A proline sits in a surface loop of a bacterial ferredoxin, its ring offering a small, rigid, nonpolar surface in a neighborhood rich in acidic side chains. This ferredoxin is our target, and an 84-residue minibinder faces the site with two helices. Every structure and binding outcome here comes from computation, with nothing measured at the bench.

Target sequence: MAFVVTDNCIKCKYTDCVEVCPVDCFHEGPNFLAIDPDECIDCTLCEPECPAKAIYPEDDVPAGQEAFVALNAELAKGWPVLTERKDAPADAAEWDGKPGKLPLLQR

Starting binder: GPSKRERRRLKRKLARKLAKLKRILVAEVKQPVAIRMQIRLVMANGGDEAAMRKLRRMVRKARIIRRIHRETVREIAELKRLLQ

A model of the two together, with the target as the first chain:
Amino acid sequence: MAFVVTDNCIKCKYTDCVEVCPVDCFHEGPNFLAIDPDECIDCTLCEPECPAKAIYPEDDVPAGQEAFVALNAELAKGWPVLTERKDAPADAAEWDGKPGKLPLLQR
Amino acid sequence: GPSKRERRRLKRKLARKLAKLKRILVAEVKQPVAIRMQIRLVMANGGDEAAMRKLRRMVRKARIIRRIHRETVREIAELKRLLQ
């Protein structure tokens, strides 16, 4: 079972999770992070570190967000790995908690 | 012993832990190589602070993986005992 980055990460991208991932399975997009499910070891360390509370076990994603399971797998293959946290976008707090951000996802 | 339903649940859980262990073992092959290469970079750059921070992160993450490895092995052993 892997962990999955979900909707609230979009336009927030706090990256706190990256610092604690022992296998560096987070891949960085322009406004989102994706977990590679083939690399994730199900260690649970990243979930409490996300200020946006956007990270869930794949079998416990919020209702209506099941598409993020496949989306993480797809995006992680094309995006470079991120191994160190970085500053969030200046407007991250304005977007944190807004629903339905999938149309804003930048590939 | 456990019921047929419980045995199926335990077998699924065991299969997931074995898959997790396989991924852990792959990481443990790669991390020492990456750490050795990063040490060489630090030495070549005269102890550059950014390179040192990266090295410290890599070592910390390797320690975390070894802890998770031990925990996973214990969990697998317990699941096998319950299935006997």

That proline is the target's Pro22. In the starting model, the binder's second helix lays Ile64 and Ile65 against it and Ile68 against the target's Ile41 and Cys43, while its Arg57, Arg60 and Lys61 form salt bridges with the target's Glu84, Glu19 and Asp24, respectively. The first helix mainly meets the target's loop around Ile41. Each trial changes the binder and is compared with the baseline, the best design so far.

How would binding shift if the binder took on I65L+I68V?

Result: It would probably strengthen, and the pair becomes the baseline. On the second helix, Ile65 packs against the target's Pro22 and Val23, whereas Leu65 only grazes them and Ile41. The smaller Val68 keeps its predecessor's contacts with the target's Ile41 and Cys43. Nearby, the binder's Lys61 gains packing on the target's Glu19 and loses a hydrogen bond to the Cys21 backbone. The helix may settle more comfortably, but neither substitution can take the credit alone.

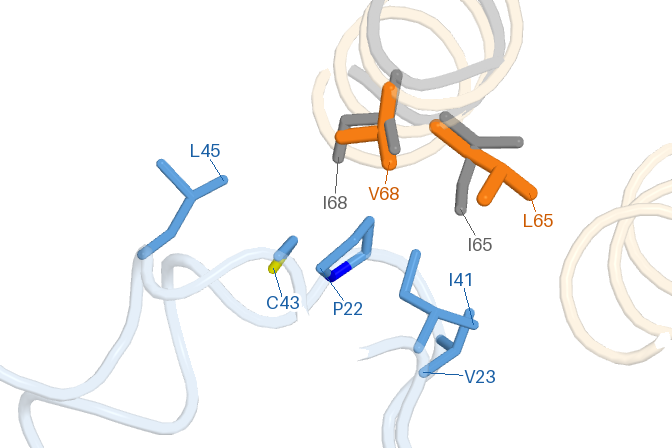
I65L and I68V beside Pro22, Val23, Ile41 and Cys43, with old side chains in gray, new ones in orange and target residues in blue. Here and below, any dashes link polar atoms that lie close in one sampled model; the discussion ignores those that don't recur across predictions.

Consider R60S. Does it raise, lower or preserve binding?

Result: It lowers predicted binding, so Arg60 stays. From the second helix, this arginine forms a salt bridge with the target's Glu19 and a hydrogen bond to its backbone. Serine, short and neutral, makes no lasting contact, and the binder's Arg57 also loses its bond to the target's Thr83 backbone. Both reach and charge seem useful here.

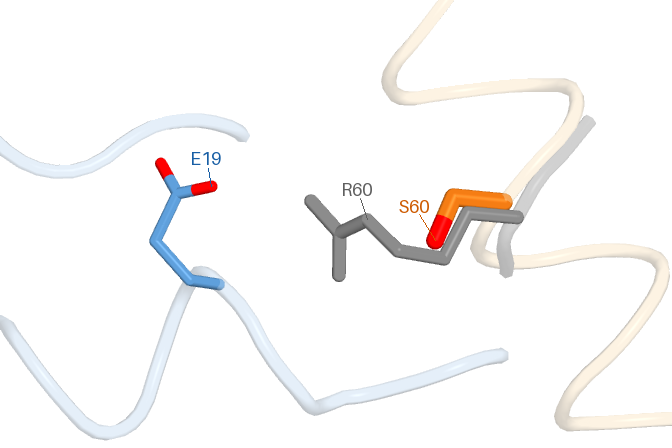
R60S with the target's Glu19.

What does R23Y do to binding?

Result: It weakens binding in the model and is dropped. Arg23, on the binder's first helix, donates a hydrogen bond to the backbone of the target's Cys40. Tyrosine trades that for packing against Ile41. A backbone carbonyl is a good partner for a positively charged donor, and the ring apparently cannot make up for losing it.

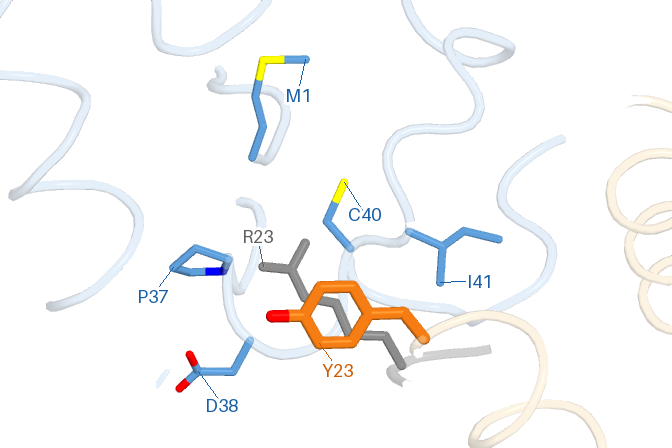
R23Y near the target's Pro37, Cys40 and Ile41.

Might Q31K+I64R make this a weaker binder, or a stronger one?

Result: Neither; it is predicted to be about equivalent, and the baseline stands. On the first helix, Lys31 keeps the glutamine's hydrogen bond to the target's Pro22 backbone. On the second, Arg64 still packs on Pro22, adds Val20 and Leu45, and bonds to the Glu19 backbone. The binder's Arg60 loses its own bond to that backbone, so some of the gain may be just an exchange of partners.

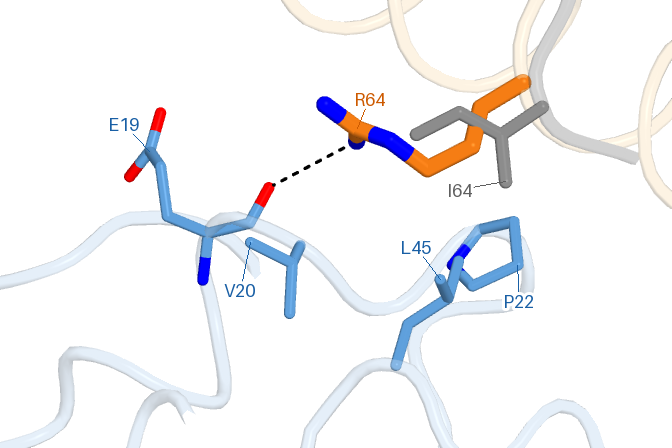
I64R among the target's Glu19, Val20, Pro22 and Leu45.

Is K30M+L65T an upgrade over the baseline for binding?

Result: No, it is a large predicted downgrade and is discarded. Position 30, on the binder's first helix, has no regular target contact as lysine or methionine. Thr65 brushes the target's Pro22, Val23 and Ile41 just as leucine does, while the binder's Val68 loses its packing on the target's Cys43. A polar side chain may suit this greasy patch poorly, and the lost positive charge could matter too, but the contacts hardly explain so large a drop.

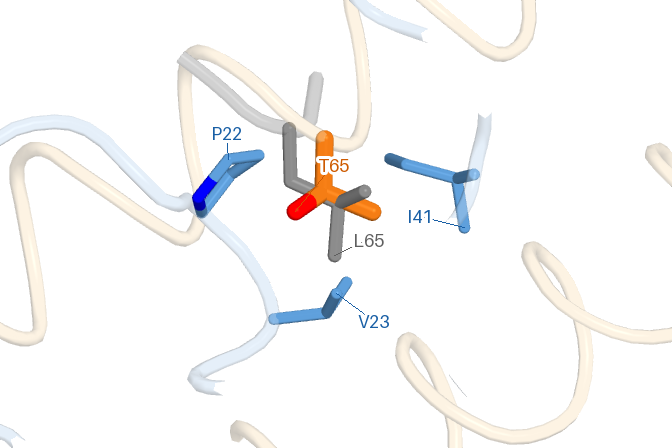
L65T facing the target's Pro22, Val23 and Ile41.

How would binding respond to R23K?

Result: It would probably strengthen, and Lys23 joins the baseline. Where arginine bonds to the backbone of the target's Cys40, lysine bonds to the backbones of both Pro37 and Cys40 and packs against Ile41. Its compact charged tip seems to fit between the loop's carbonyls while its carbon chain supplies packing, combining what arginine and tyrosine offer separately.

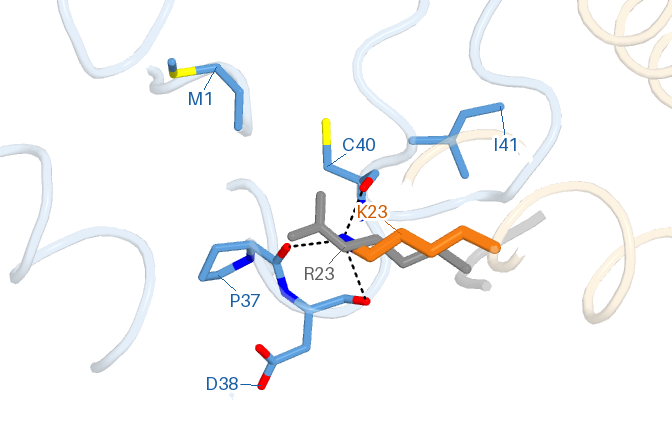
R23K at the target loop containing Pro37, Cys40 and Ile41.

Take R67Y. Does binding rise, fall or hold?

Result: It is predicted to hold about level, so Arg67 remains. This second-helix arginine only skims the target's Leu45, and tyrosine finds no consistent partner. There appears to be little to lose at this edge of the interface.

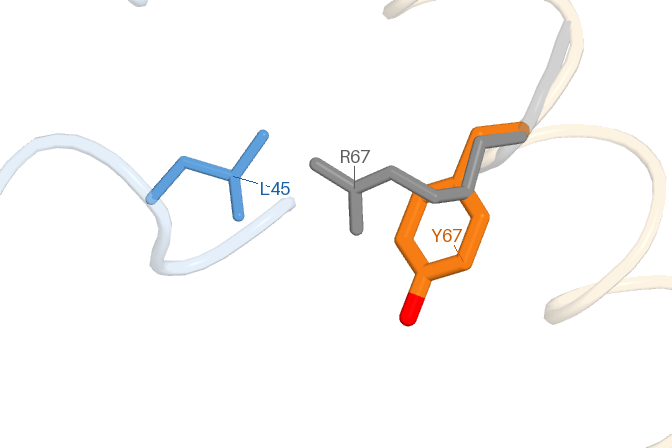
R67Y with the target's Leu45.

What effect does K61Y have on binding?

Result: It sharply weakens predicted binding and is rejected. The binder's Lys61 forms a salt bridge with the target's Asp24, bonds to the backbones of Val18 and Thr83, and packs on Glu19 and Pro22. With tyrosine, the binder has no reliably predicted position on the target. A bulky neutral ring is probably a poor substitute for a charged amine surrounded by oxygens.

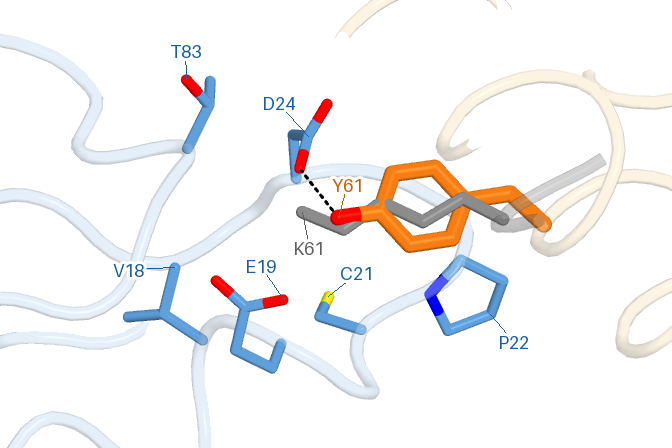
K61Y with the target's Val18, Glu19, Pro22, Asp24 and Thr83.

Would V68W leave the binder weaker or stronger?

Result: Weaker, by prediction, so Val68 is kept. In the current baseline, the valine rests on the target's Cys43, and tryptophan touches both Cys43 and Ile41. Other contacts rearrange: some are gained, but the binder's Lys23 loses its packing on the target's Ile41, and its Leu65 shifts from the target's Pro22 to Val23. The large ring may be nudging its neighbors out of better positions.

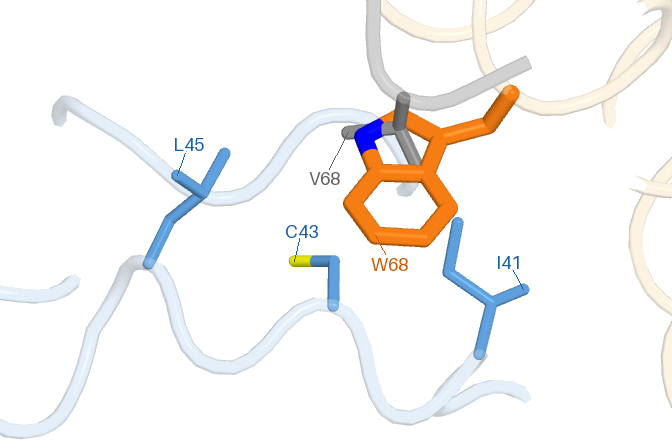
V68W beside the target's Ile41, Cys43 and Leu45.

Does K23L+Q31L improve on the baseline?

Result: No, predicted binding falls steeply, and the pair is set aside. The binder's Lys23 bonds to the target's backbone at Pro37 and Cys40, and its Gln31 does so at Pro22. Leucine side chains cannot donate hydrogen bonds, and the model finds no convincing arrangement for the complex. Losing these first-helix attachments is a likely cause, though the blame cannot be divided between them.

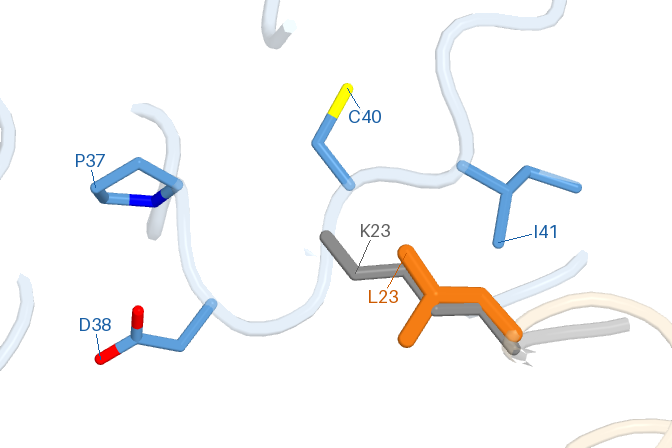
K23L with the target's Pro37, Asp38, Cys40 and Ile41.

How would binding shift with K23R+K30R?

Result: It would likely weaken a great deal, and the baseline keeps both lysines. Back as arginine, binder residue 23 retains the bond to the target's Cys40 but gives up Pro37 and Ile41, undoing the earlier gain. Binder residue 30 stays clear of the target either way. The drop is larger than that reversal alone would suggest, for reasons the contacts do not show.

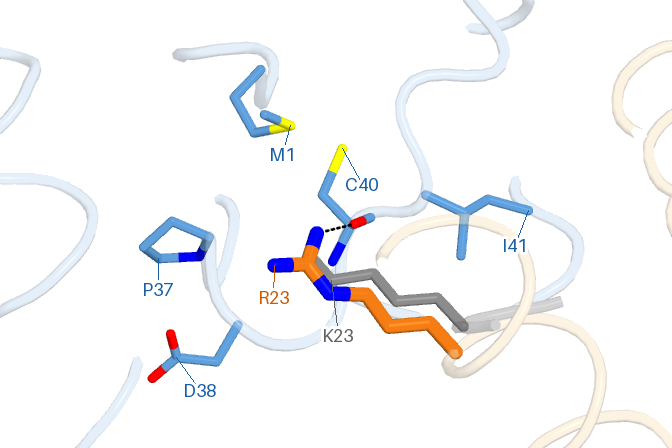
K23R near the target's Pro37, Cys40 and Ile41.

Consider R57Y. Does it raise, lower or preserve binding?

Result: It lowers binding in the model, so Arg57 stays. This second-helix arginine packs on the target's Glu84, forms a salt bridge with it and bonds to the Thr83 backbone. Tyrosine packs on Glu84 and Glu19 and hydrogen bonds to the latter. Between acidic side chains, those neutral contacts seem to be worth less than a positive charge.

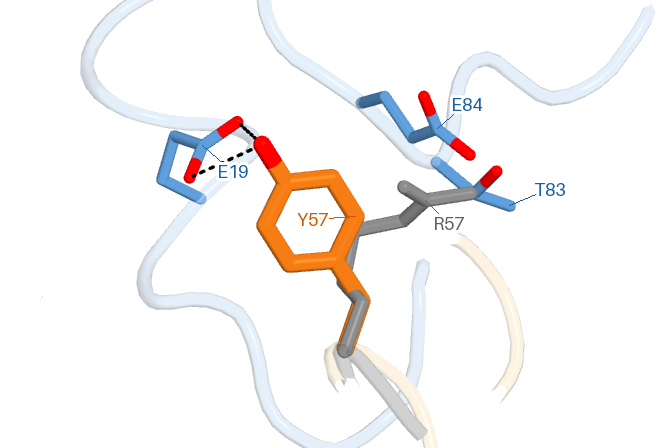
R57Y among the target's Glu19, Thr83 and Glu84.

What does K61L do to binding?

Result: It greatly weakens predicted binding and is not kept. Leucine offers a nonpolar surface, but it cannot replace the lysine's salt bridge to the target's Asp24 or its bonds to the Val18 and Thr83 backbones. As with tyrosine, no dependable bound structure emerges. Two quite different neutral side chains faring so poorly suggests that the charged tip is what counts.

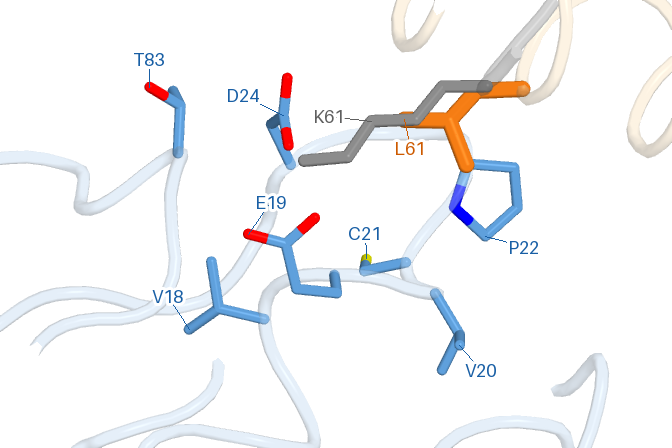
K61L with the target's Val18, Glu19, Pro22, Asp24 and Thr83.

Might R67Q make for a weaker binder, or a stronger one?

Result: The prediction is roughly equivalent, and the baseline is unchanged. Glutamine gives up the arginine's glancing contact with the target's Leu45 and forms nothing stable in its place. Together with the tyrosine trial, this suggests that the binder's position 67 contributes little.

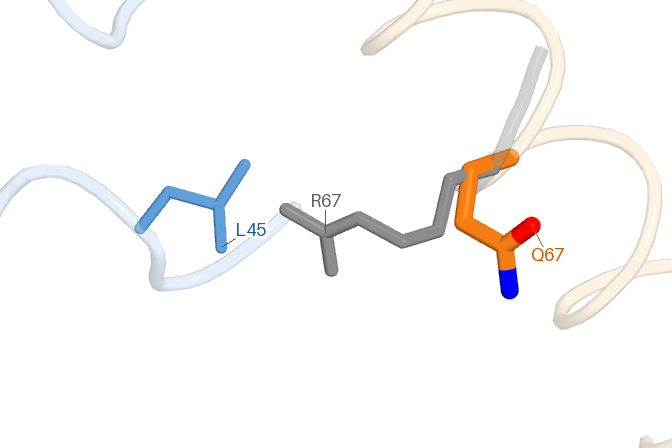
R67Q with the target's Leu45.

Is K20M an upgrade over the baseline for binding?

Result: Yes, it is a predicted upgrade, and Met20 enters the baseline. On the first helix, Lys20 hydrogen bonds to the backbone of the target's Asp42. Methionine instead packs against Asp42 and Cys43, and the binder's Arg57 gains a hydrogen bond to the target's Thr83. Even beside an acidic residue, a flexible nonpolar chain can apparently do better than a lysine that forms no salt bridge.

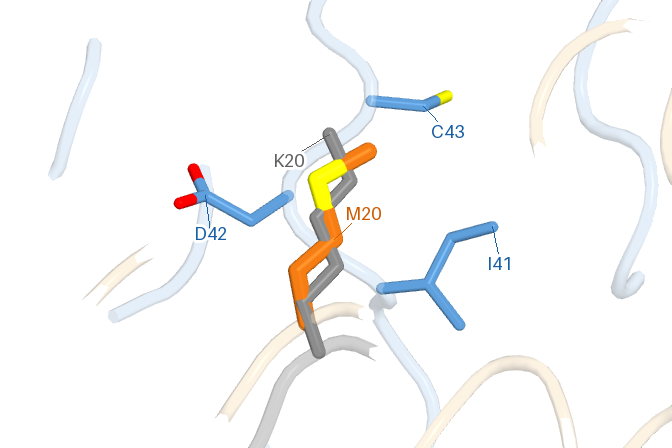
K20M against the target's Ile41, Asp42 and Cys43.

How would binding change if the binder took on R16E?

Result: It would likely weaken, so Arg16 is retained. This first-helix arginine packs against the target's Met1, a contact glutamate does not maintain. The substitution also puts a negative charge near the target's Asp42 and Asp59, so repulsion may add to the cost.

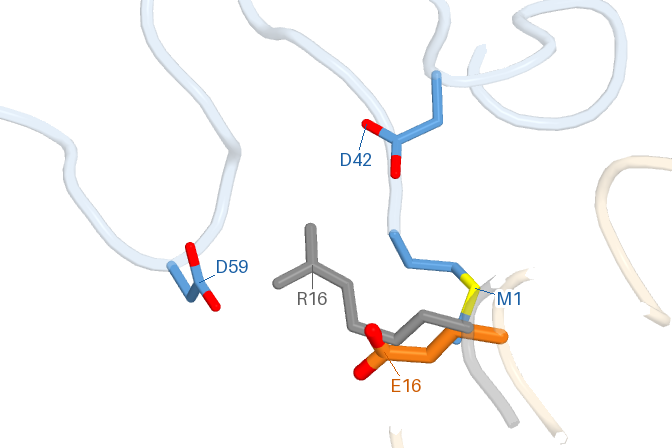
R16E near the target's Met1, Asp42 and Asp59.

Take R16P+R67E. Does binding rise, fall or hold?

Result: It is predicted to fall, and neither substitution is adopted. The binder's Pro16 loses the contact with the target's Met1, and its Glu67 loses the faint one with Leu45. Proline tends to disrupt helices, and the pair leaves the binder less positive against an acidic target. Earlier trials make position 16 the likelier cause, but neither substitution is tested alone.

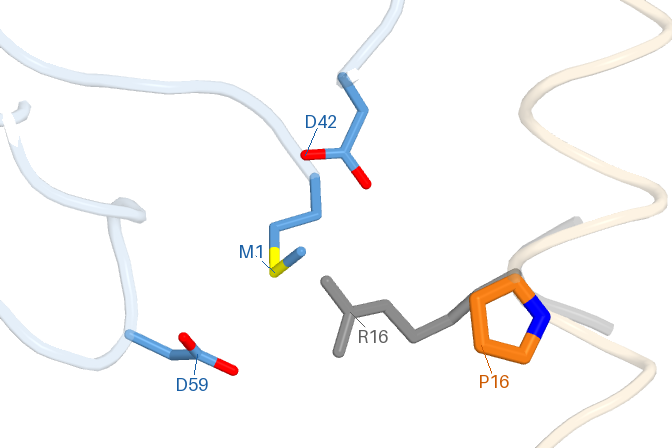
R16P near the target's Met1, Asp42 and Asp59.

The best design overall carries K20M+R23K+I65L+I68V. Its predicted binding is far better than the starting binder's, and its interface is modelled with confidence.

Final binder: GPSKRERRRLKRKLARKLAMLKKILVAEVKQPVAIRMQIRLVMANGGDEAAMRKLRRMVRKARILRRVHRETVREIAELKRLLQ

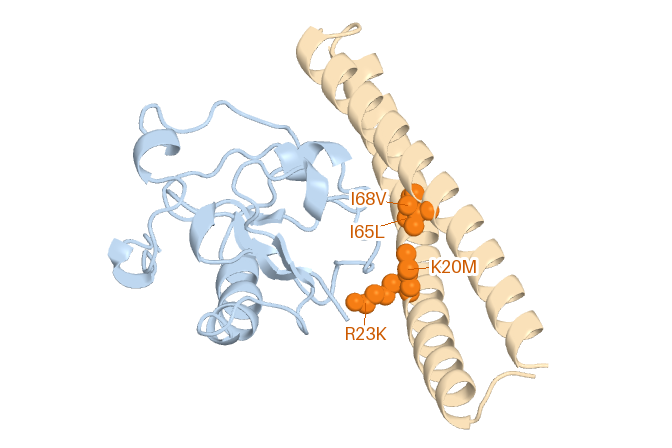
The final complex, with the target in pale blue, the binder in pale orange and side chains that differ from the start as orange spheres.

So what does this ferredoxin want? The predictions favor positive side chains that reach its acids and backbone oxygens. The binder's Lys61, facing the target's Asp24, looks especially hard to replace, with Arg57 and Arg60 supporting it at the target's Glu84 and Glu19. At binder position 23, lysine suits the target's loop from Pro37 to Ile41 better than arginine or tyrosine. Arg16 is worth keeping against the target's Met1, and probably a hydrogen bond donor at binder position 31 for the Pro22 backbone.

Around these, the predictions favor modest nonpolar side chains: the binder's Met20 and Val68 at the target's Cys43, Ile24 at Ile41, and Ile64 and Leu65 at Pro22. Binder position 67 tolerates tyrosine or glutamine, while Lys30 deserves caution, since both pairs that change it fare much worse. The models argue against neutral replacements at binder positions 23, 57, 60 and 61, a bulky ring at 68, and an acid or, probably, a proline at 16.